Recognition of molybdopterin adenylyltransferase by a nanobody

This site on bacterial molybdopterin adenylyltransferase poses a problem of mixed chemistry. Aliphatic and aromatic side chains lie among lysines, aspartates and glutamates, while strands and loops expose backbone groups that can form hydrogen bonds. A binder must cover nonpolar surface without taking water from polar groups for which it has no partner.

Target sequence: MKYFVLTLSDKGFKGEREDISGKVIQELMNKINGKLVGYKILPDDEKLIENELNSLVKKDIDVILTTGGTGLTPRDVTPEATLKVIERRIYGMEIAMIVEALKHTPHGMLSRAIVGIANKTLIINLPGSPKAVKENLNVLLPAIPHAVEKIKGSNVECGK

Starting nanobody sequence: EVQLVESGGGLVQPGGSLRLSCAASGFTFSTYTMAWYRQAPGKGRELVAGIYSDGLKHYADSVKGRFTISRDNAKNTLYLQMNSLRPEDTAVYYCAAFRLTIGTFTIRQHWGQGTLVTVSS

Modelled complex:
């Protein structure tokens, strides 16, 4: 399956840096045979993020994973941009991430992450920190391949 | 060797205009994200505007509607049109080039030496 990583950060280009959260995403997606087809860093600008997501969902991309912009500050706008793009929301995946986050900190209940579908693309909001990315995405990994198949209209039955 | 050379800075009155240029060499210009940063005396560098290789633009809130970033890939040149200049726009303006390495998630950047813009009556 083909995936794209979209990092939301106003400070992503300060010196030569590694995007550790992006690397964690790649490590985890490799476990489910994910193929990275693109990567971009955008500032925390709602309209810019909305426009980019609308462009990406028209491409041959199965999964878009965002990292950053899901907190409580006024600059945290990734969920709002995502809500304007998705056609259907997957509350179960959001709940799974919150349940996992709560095992590590009560602050997990402050998450505003959105998971949804636009066109034939699954969009998953992840937190900004590498540790939180690992915790949140890891709980979703077992379900992502099946979700992508169902979104594409596959007739393969799961769980029978 | 990567080189970024800014020009077009100077002294201008409030409300005036300037156009900055950045001549680039030593890399494949069309594949890089380009940006303008500025640094006022005693302050840190701040992002003013950026333009991606696909032409997507973004601006700091403080300059939206007054500044326009553009690039000419045939001339390896980045531009910043600055209109309705204010005293708070006084700063050294830096051209920057960024390369994202998709497979390793690394960010490499190059900077010019800067050009001074002074907005004063």
């Amino acid at each position: 399956m083909k995936y794209f990583v979209l990092t939301l950060s106003d400070k992503g280009f300060k010196g030569e840096r590694e995007d550790i959260s992006g690397k964690v995403i790649q490590e985890l997606m490799n476990k489910i045979n994910g193929k990275l087809v693109g990567y971009k860093i955008l500032p925390d600008d709602e309209k810019l993020i909305e426009n980019e997501l609308n462009s990406l969902v028209k491409k041959d991309i199965d999964v878009i994973l965002t990292t950053g912009g899901t907190g409580l500050t006024p600059r945290d706008v990734t969920p709002e941009a995502t809500l304007k793009v998705i056609e259907r929301r997957i509350y179960g995946m959001e709940i799974a991430m919150i349940v996992e986050a709560l095992k590590h900190t009560p602050h997990g209940m402050l998450s505003r992450a959105i998971v949804g579908i636009a066109n034939k693309t699954l969009i998953i909001n992840l937190p900004g920190s590498p540790k939180a990315v690992k915790e949140n995405l890891n709980v979703l990994l077992p379900a992502i391949p099946h979700a992508v198949e169902k979104i594409k209209g596959s007739n393969v039955e799961c769980g029978k | 060797e990567v080189q970024l050379v800014e020009s077009g800075g100077g002294l201008v009155q409030p409300g005036g205009s300037l156009r900055l240029s950045c001549a680039a060499s030593g890399f494949t210009f069309s594949t890089y994200t380009m940006a303008w940063y500025r640094q006022a005396p005693g302050k840190g560098r701040e992002l003013v505007a950026g333009i991606y290789s696909d032409g997507l633009k973004h601006y700091a809130d403080s300059v939206k509607g007054r500044f326009t970033i553009s690039r000419d890939n045939a001339k390896n040149t980045l531009y910043l049109q600055m209109n309705s200049l204010r005293p708070e726009d006084t700063a050294v303006y830096y051209c920057a080039a960024f390369r994202l390495t998709i497979g390793t998630f690394t960010i490499r950047q190059h900077w010019g030496q800067g050009t001074l813009v002074t907005v004063s009556s």

Every structure described here, and every gain, loss or lack of change, is estimated by computation rather than measured. Residues are numbered sequentially along each chain, without an antibody numbering scheme.

In the starting design, the nanobody's CDR2 loop meets the target around K40, L42, P43 and L48. CDR3 extends across the target's Y39 and I41 to the loop spanning F13 to D19 and the helix bearing G22, K23 and Q26. Each candidate is made from, and compared with, the working design, meaning the best one so far.

Candidate 1. Y52R+D54K is predicted to be severely damaging. In the working design, binder Y52 lies against target K40 and L42 and hydrogen bonds to the backbone of I41, while binder D54 forms a salt bridge with target K40. The mutant cannot be placed reliably on the target. Two new positive charges near target K40 plausibly cost more than is gained by removing an acid near target E52, though the mutations cannot be judged separately.

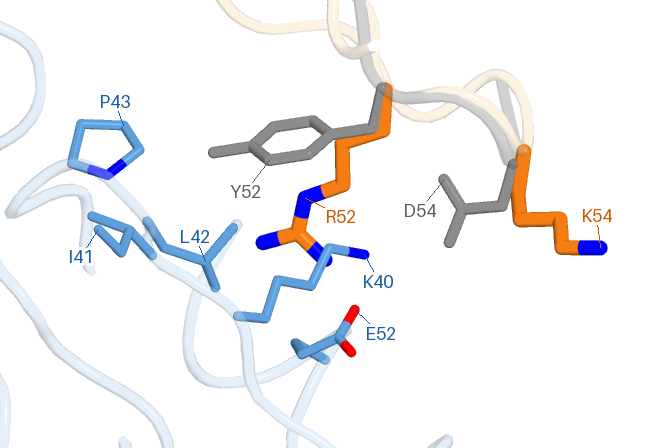
Y52R+D54K, overlaid on the earlier design's pose, with old side chains in gray, new ones in orange and target K40, I41, L42, P43 and E52 in blue. Each close-up shows one of several predicted models, with close polar atoms joined by dashes; the text goes by what most predictions agree on, which may be fewer bonds.

Candidate 2. Y52L gives a poorer predicted binder, with an uncertain binding geometry. Leucine is nonpolar but has neither tyrosine's flat ring nor its hydroxyl. Hydrophobicity alone therefore seems insufficient beside target K40 and L42, where the tyrosine also bonds to the backbone of target I41.

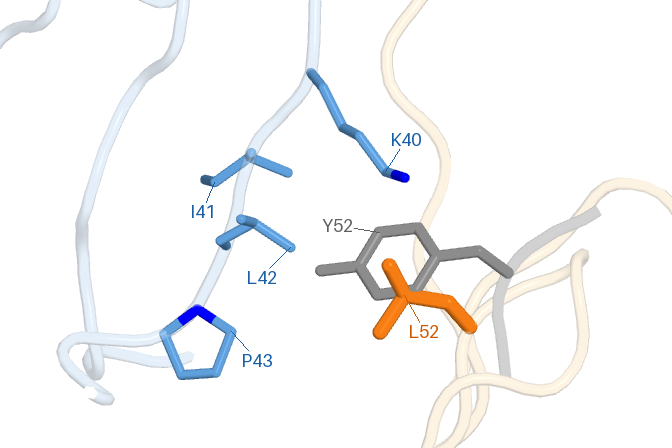
Y52L beside target K40, I41, L42 and P43.

Candidate 3. The mutation L56K is predicted to be damaging. Binder L56, in CDR2, rests against target L48, and the lysine variant yields no dependable model of the complex. A charged side chain is probably a poor substitute in this contact between leucines, even with target E52 nearby. The starting sequence remains the working design.

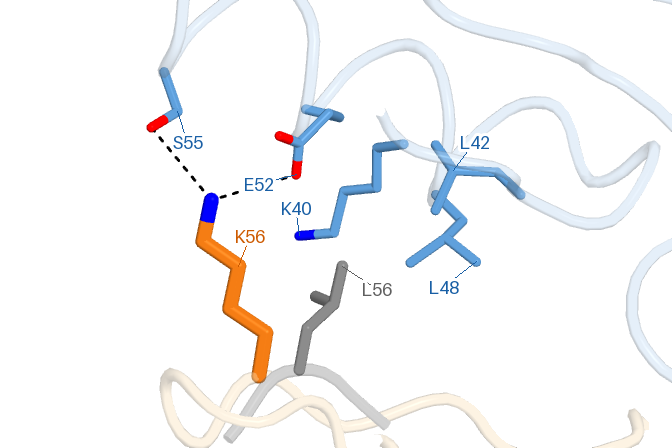
L56K with target K40, L42, L48, E52 and S55.

Candidate 4. H58Y is predicted to be advantageous. The CDR2 histidine contacts target P43 and L48, and tyrosine keeps both while reaching D45 as well. The larger ring probably covers the proline and leucine more fully, with a hydroxyl suited to the polar edge of the patch. The gain comes although binder D61 now sits near the similarly charged target D45. H58Y enters the working design.

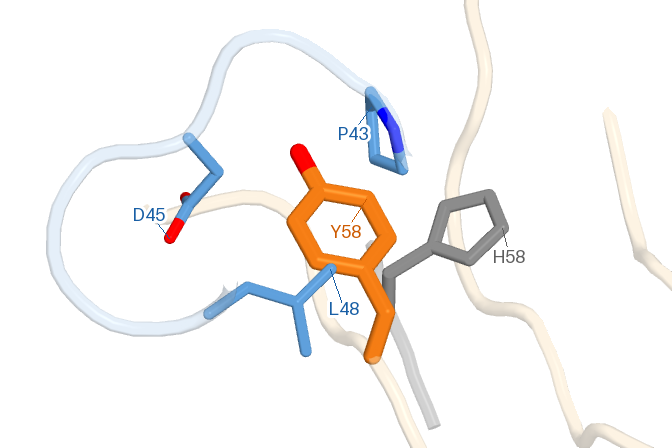
H58Y beside target P43, D45 and L48.

Candidate 5. With F105D, the nanobody is a much poorer predicted binder. Binder F105, in CDR3, nestles among target V5, G22, K23, Q26, L36 and Y39, and its backbone hydrogen bonds to that of target D19. The mutant has no well-defined placement. Aspartate would leave much of this pocket empty and bring a charge against nonpolar surface, either of which could explain the loss.

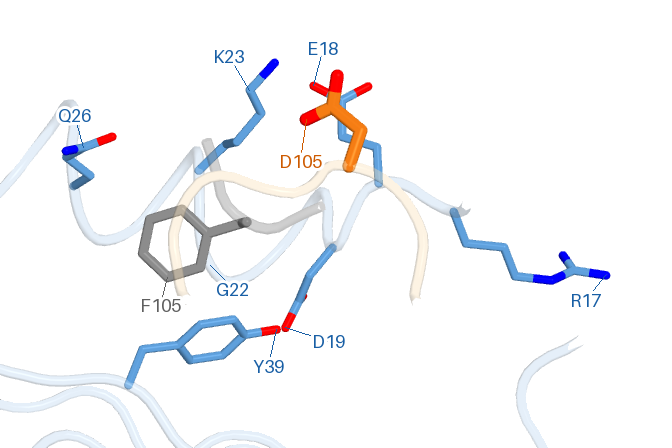
F105D, overlaid on the earlier design's pose, with target residues including D19, G22, K23, Q26 and Y39.

Candidate 6. T104E+Q109W is predicted to be tolerated, with no appreciable change. Binder T104 only grazes target K23, and glutamate finds no lasting partner despite its complementary charge. Further along CDR3, tryptophan exchanges the glutamine's faint contacts with target K14, G15 and E16 for contact with F13. Either both effects are small or they cancel, and neither mutation is kept.

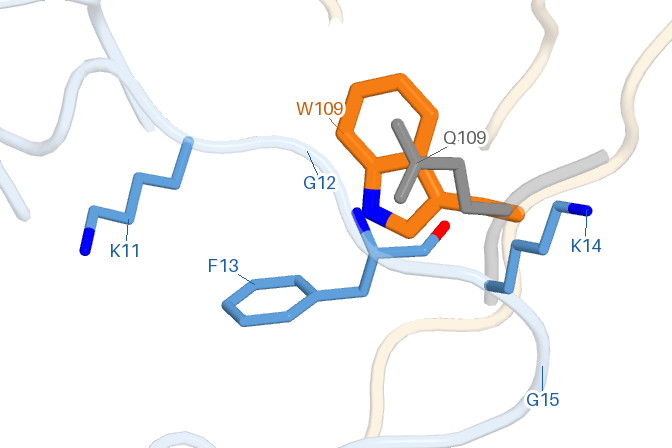
Q109W beside the target segment from K11 to G15.

Candidate 7. L100A+T106I produces a better predicted binder. In CDR3, alanine retains the leucine's contacts with target Y39 and I41 but gives up K40. Isoleucine lies along target E16 and E18, whereas threonine merely brushed R17. Binder F98 also gains contact with target I41, and binder I102 with target V37 and G38. A smaller residue at 100 may let the loop settle against the strand, but the benefit belongs to the pair, and both mutations are carried forward.

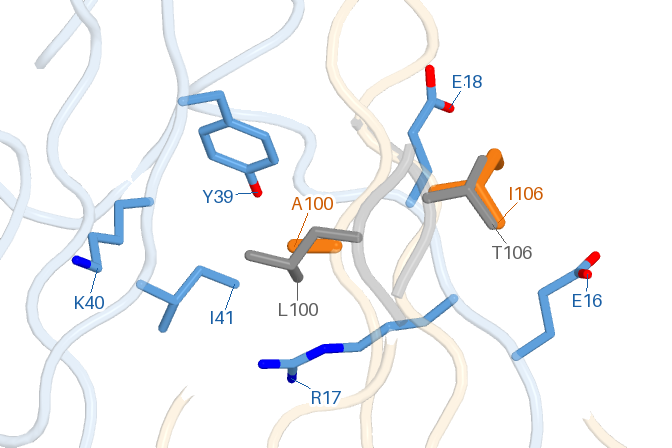
L100A+T106I with target E16, R17, E18, Y39, K40 and I41.

Candidate 8. F105Y is predicted to be strongly damaging. Only a hydroxyl is added, yet the complex can no longer be modelled with confidence. The pocket lined by target V5, L36 and Y39 presumably lacks either room for that group or a partner to replace the water it would shed.

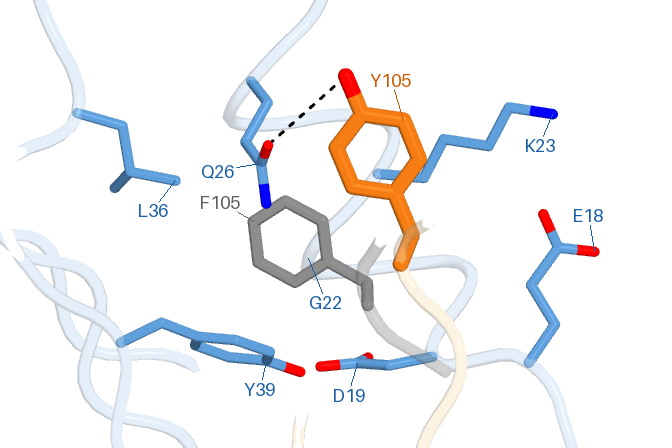
F105Y among target residues including D19, G22, K23, Q26, L36 and Y39.

Candidate 9. F105I+I106V makes a far poorer predicted binder, whose position on the target is unresolved. Branched isoleucine probably cannot fill the space that the phenyl ring occupies between the target's helix and strands. Valine also shortens the binder side chain next to target E16 and E18, so the loss cannot be assigned to position 105 alone.

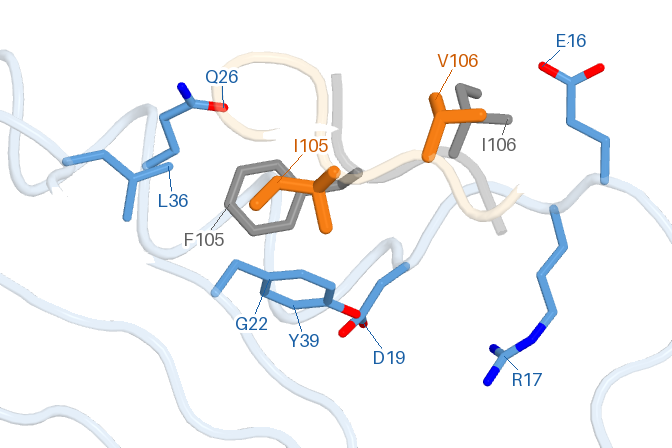
F105I+I106V with target E16, R17, D19, G22, Q26, L36 and Y39.

Candidate 10. The CDR3 pair G103L+Q109H is predicted to be highly damaging. The backbone of binder G103 hydrogen bonds to target Q26, whereas leucine makes no persistent contact. Histidine preserves the glutamine's hydrogen bond to the backbone of target F13, but loses its packing against F13 and its backbone pairing with target G15. Binder Y37 and F98 gain interactions with target F13, while binder F98 and A100 leave target I41 and binder L47 leaves target P43. The interface appears to shift, perhaps because the loop needs glycine's flexibility, although neither mutation is tested alone.

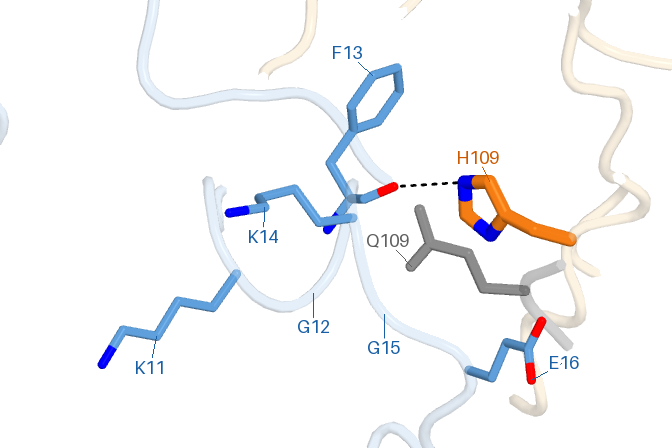
Q109H beside the target segment from K11 to E16.

Candidate 11. Y52L+F105Y is a much poorer predicted binder, and no trustworthy arrangement of the complex emerges. Each mutation has already been unfavorable alone. One removes the aromatic ring beside target K40 and L42, and the other adds a hydroxyl at the pocket near target Y39, with no sign of compensation between the two sites.

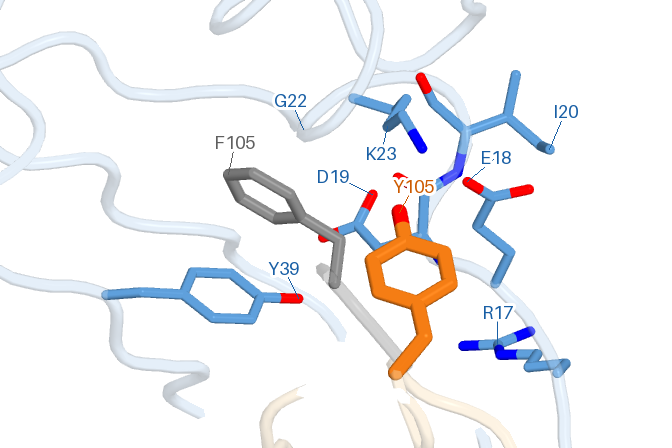
F105Y, overlaid on the earlier design's pose, with target R17 to I20, G22, K23 and Y39.

Candidate 12. I102R is predicted to be tolerated, leaving the design about level. Arginine follows the same target stretch as isoleucine, L36 to Y39, probably using its methylene groups, and adds a hydrogen bond to the backbone of target V37. The bond from binder G103 to target Q26 disappears, which may offset that addition. The working design retains I102.

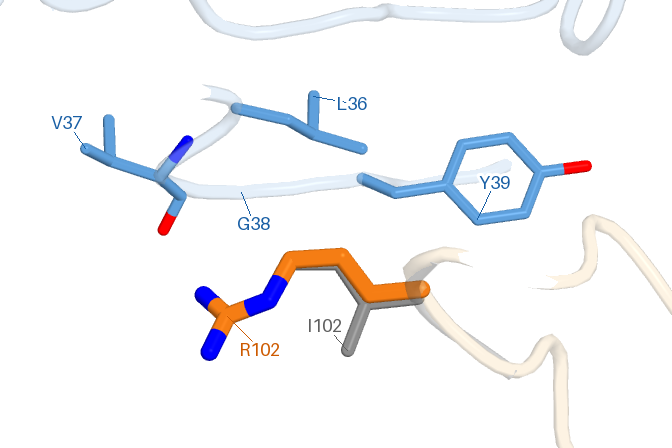
I102R along target L36, V37, G38 and Y39.

Candidate 13. Y59P is predicted to be severely damaging. Binder Y59, in CDR2, has only a glancing contact with target D45, and proline has no regular contact. Other losses occur elsewhere: the salt bridge from binder D54 to target K40, the contact of binder Y58 with target D45, and that of binder F98 with target I41. Proline restricts the backbone and lacks an amide hydrogen, so it may distort the structure that positions these residues.

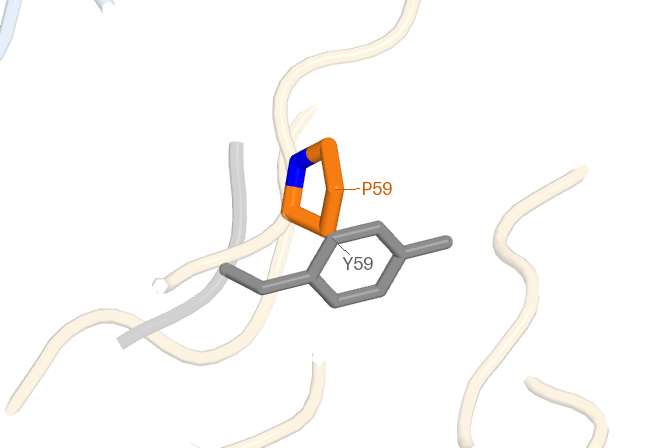
Y59P, with no target residue near enough to be drawn.

Candidate 14. F98L+I106N leaves predicted binding essentially unchanged. Leucine loses the phenylalanine's contact with target I41, and asparagine only skims target E16 to E18, where isoleucine sat more closely. The contacts do not explain why these CDR3 losses cost so little. Neither mutation is adopted.

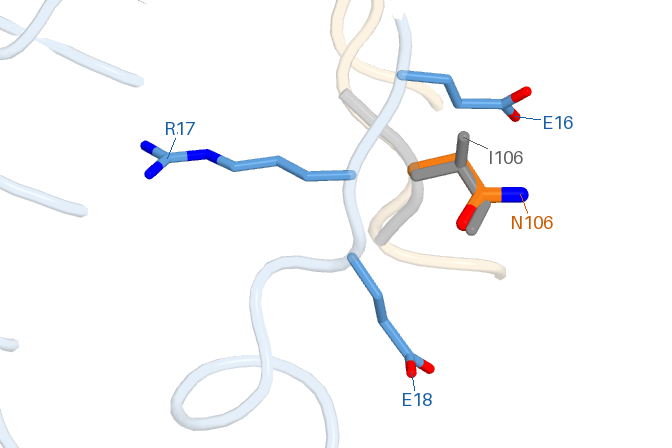
I106N beside target E16, R17 and E18.

Candidate 15. F98I+Q109T yields a better predicted binder. Binder residue 98 changes partner from target I41 to F13. Threonine makes only light contact with target F13 and G15, giving up the glutamine's hydrogen bonds, while binder I106 and I107 lose contact with target E18 and D19, respectively. These contacts do not account for the gain. One possibility is that two beta-branched residues favor an extended backbone at the base of CDR3. Both join the working design.

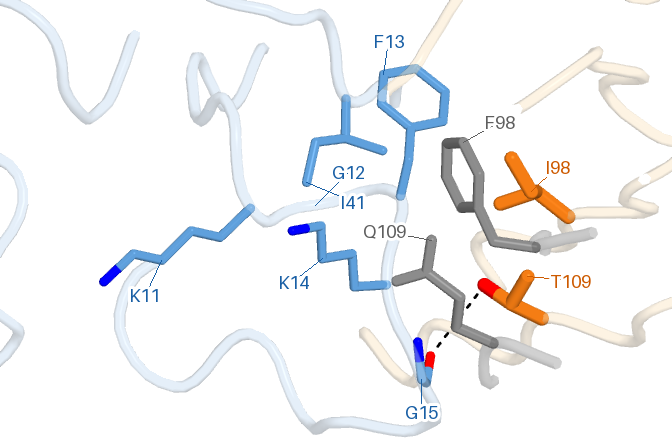
F98I+Q109T with target K11 to G15 and I41.

Candidate 16. R99L is predicted to be tolerated, without evident gain or loss. Neither side chain engages the target consistently from this CDR3 position, which fits the indifference to removing a charge. The working design keeps R99.

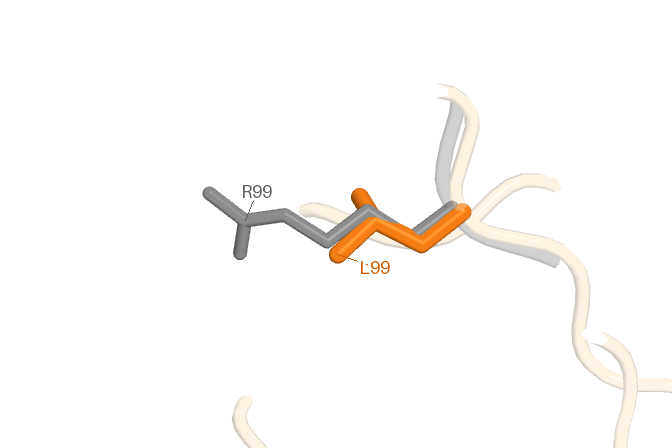
R99L, with no target residue close enough to appear.

The best design overall is candidate 15, which carries H58Y+F98I+L100A+T106I+Q109T. It is a far better predicted binder than the starting nanobody, and its interface is modelled with confidence.

Final sequence: EVQLVESGGGLVQPGGSLRLSCAASGFTFSTYTMAWYRQAPGKGRELVAGIYSDGLKYYADSVKGRFTISRDNAKNTLYLQMNSLRPEDTAVYYCAAIRATIGTFIIRTHWGQGTLVTVSS

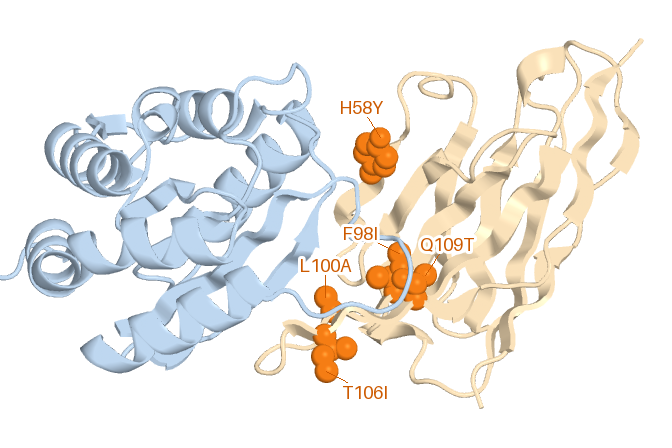
The whole final complex, with the target in pale blue, the binder in pale orange and side chains that differ from the start as orange spheres.

The predictions favor a binder that presents aromatic rings from both CDR2 and CDR3. The clearest preference is for phenylalanine at binder position 105, in the pocket formed by target V5, G22, K23, Q26, L36 and Y39. In CDR2 they favor tyrosine at 52, against target K40 and L42, leucine at 56, against target L48, and tyrosine at 58, over target P43, D45 and L48. Polar interactions accompany this packing: binder F105 and I107 pair with the backbone of target D19 and R17, and binder D54 and R108 form salt bridges with target K40 and E16, although their separate contributions are untested.

Elsewhere in CDR3, the favored combinations are A100 with I106 and I98 with T109, each supported only as a pair. Binder position 102 accepts isoleucine or arginine along the target's L36 to Y39, and position 99 accepts arginine or leucine. The predictions argue against aspartate or even tyrosine at binder position 105, leucine at 52, lysine at 56 and proline at 59. On the less direct evidence of paired mutations, they also discourage positive charges at 52 and 54, isoleucine at 105, and replacing the glycine at 103 with a bulky residue.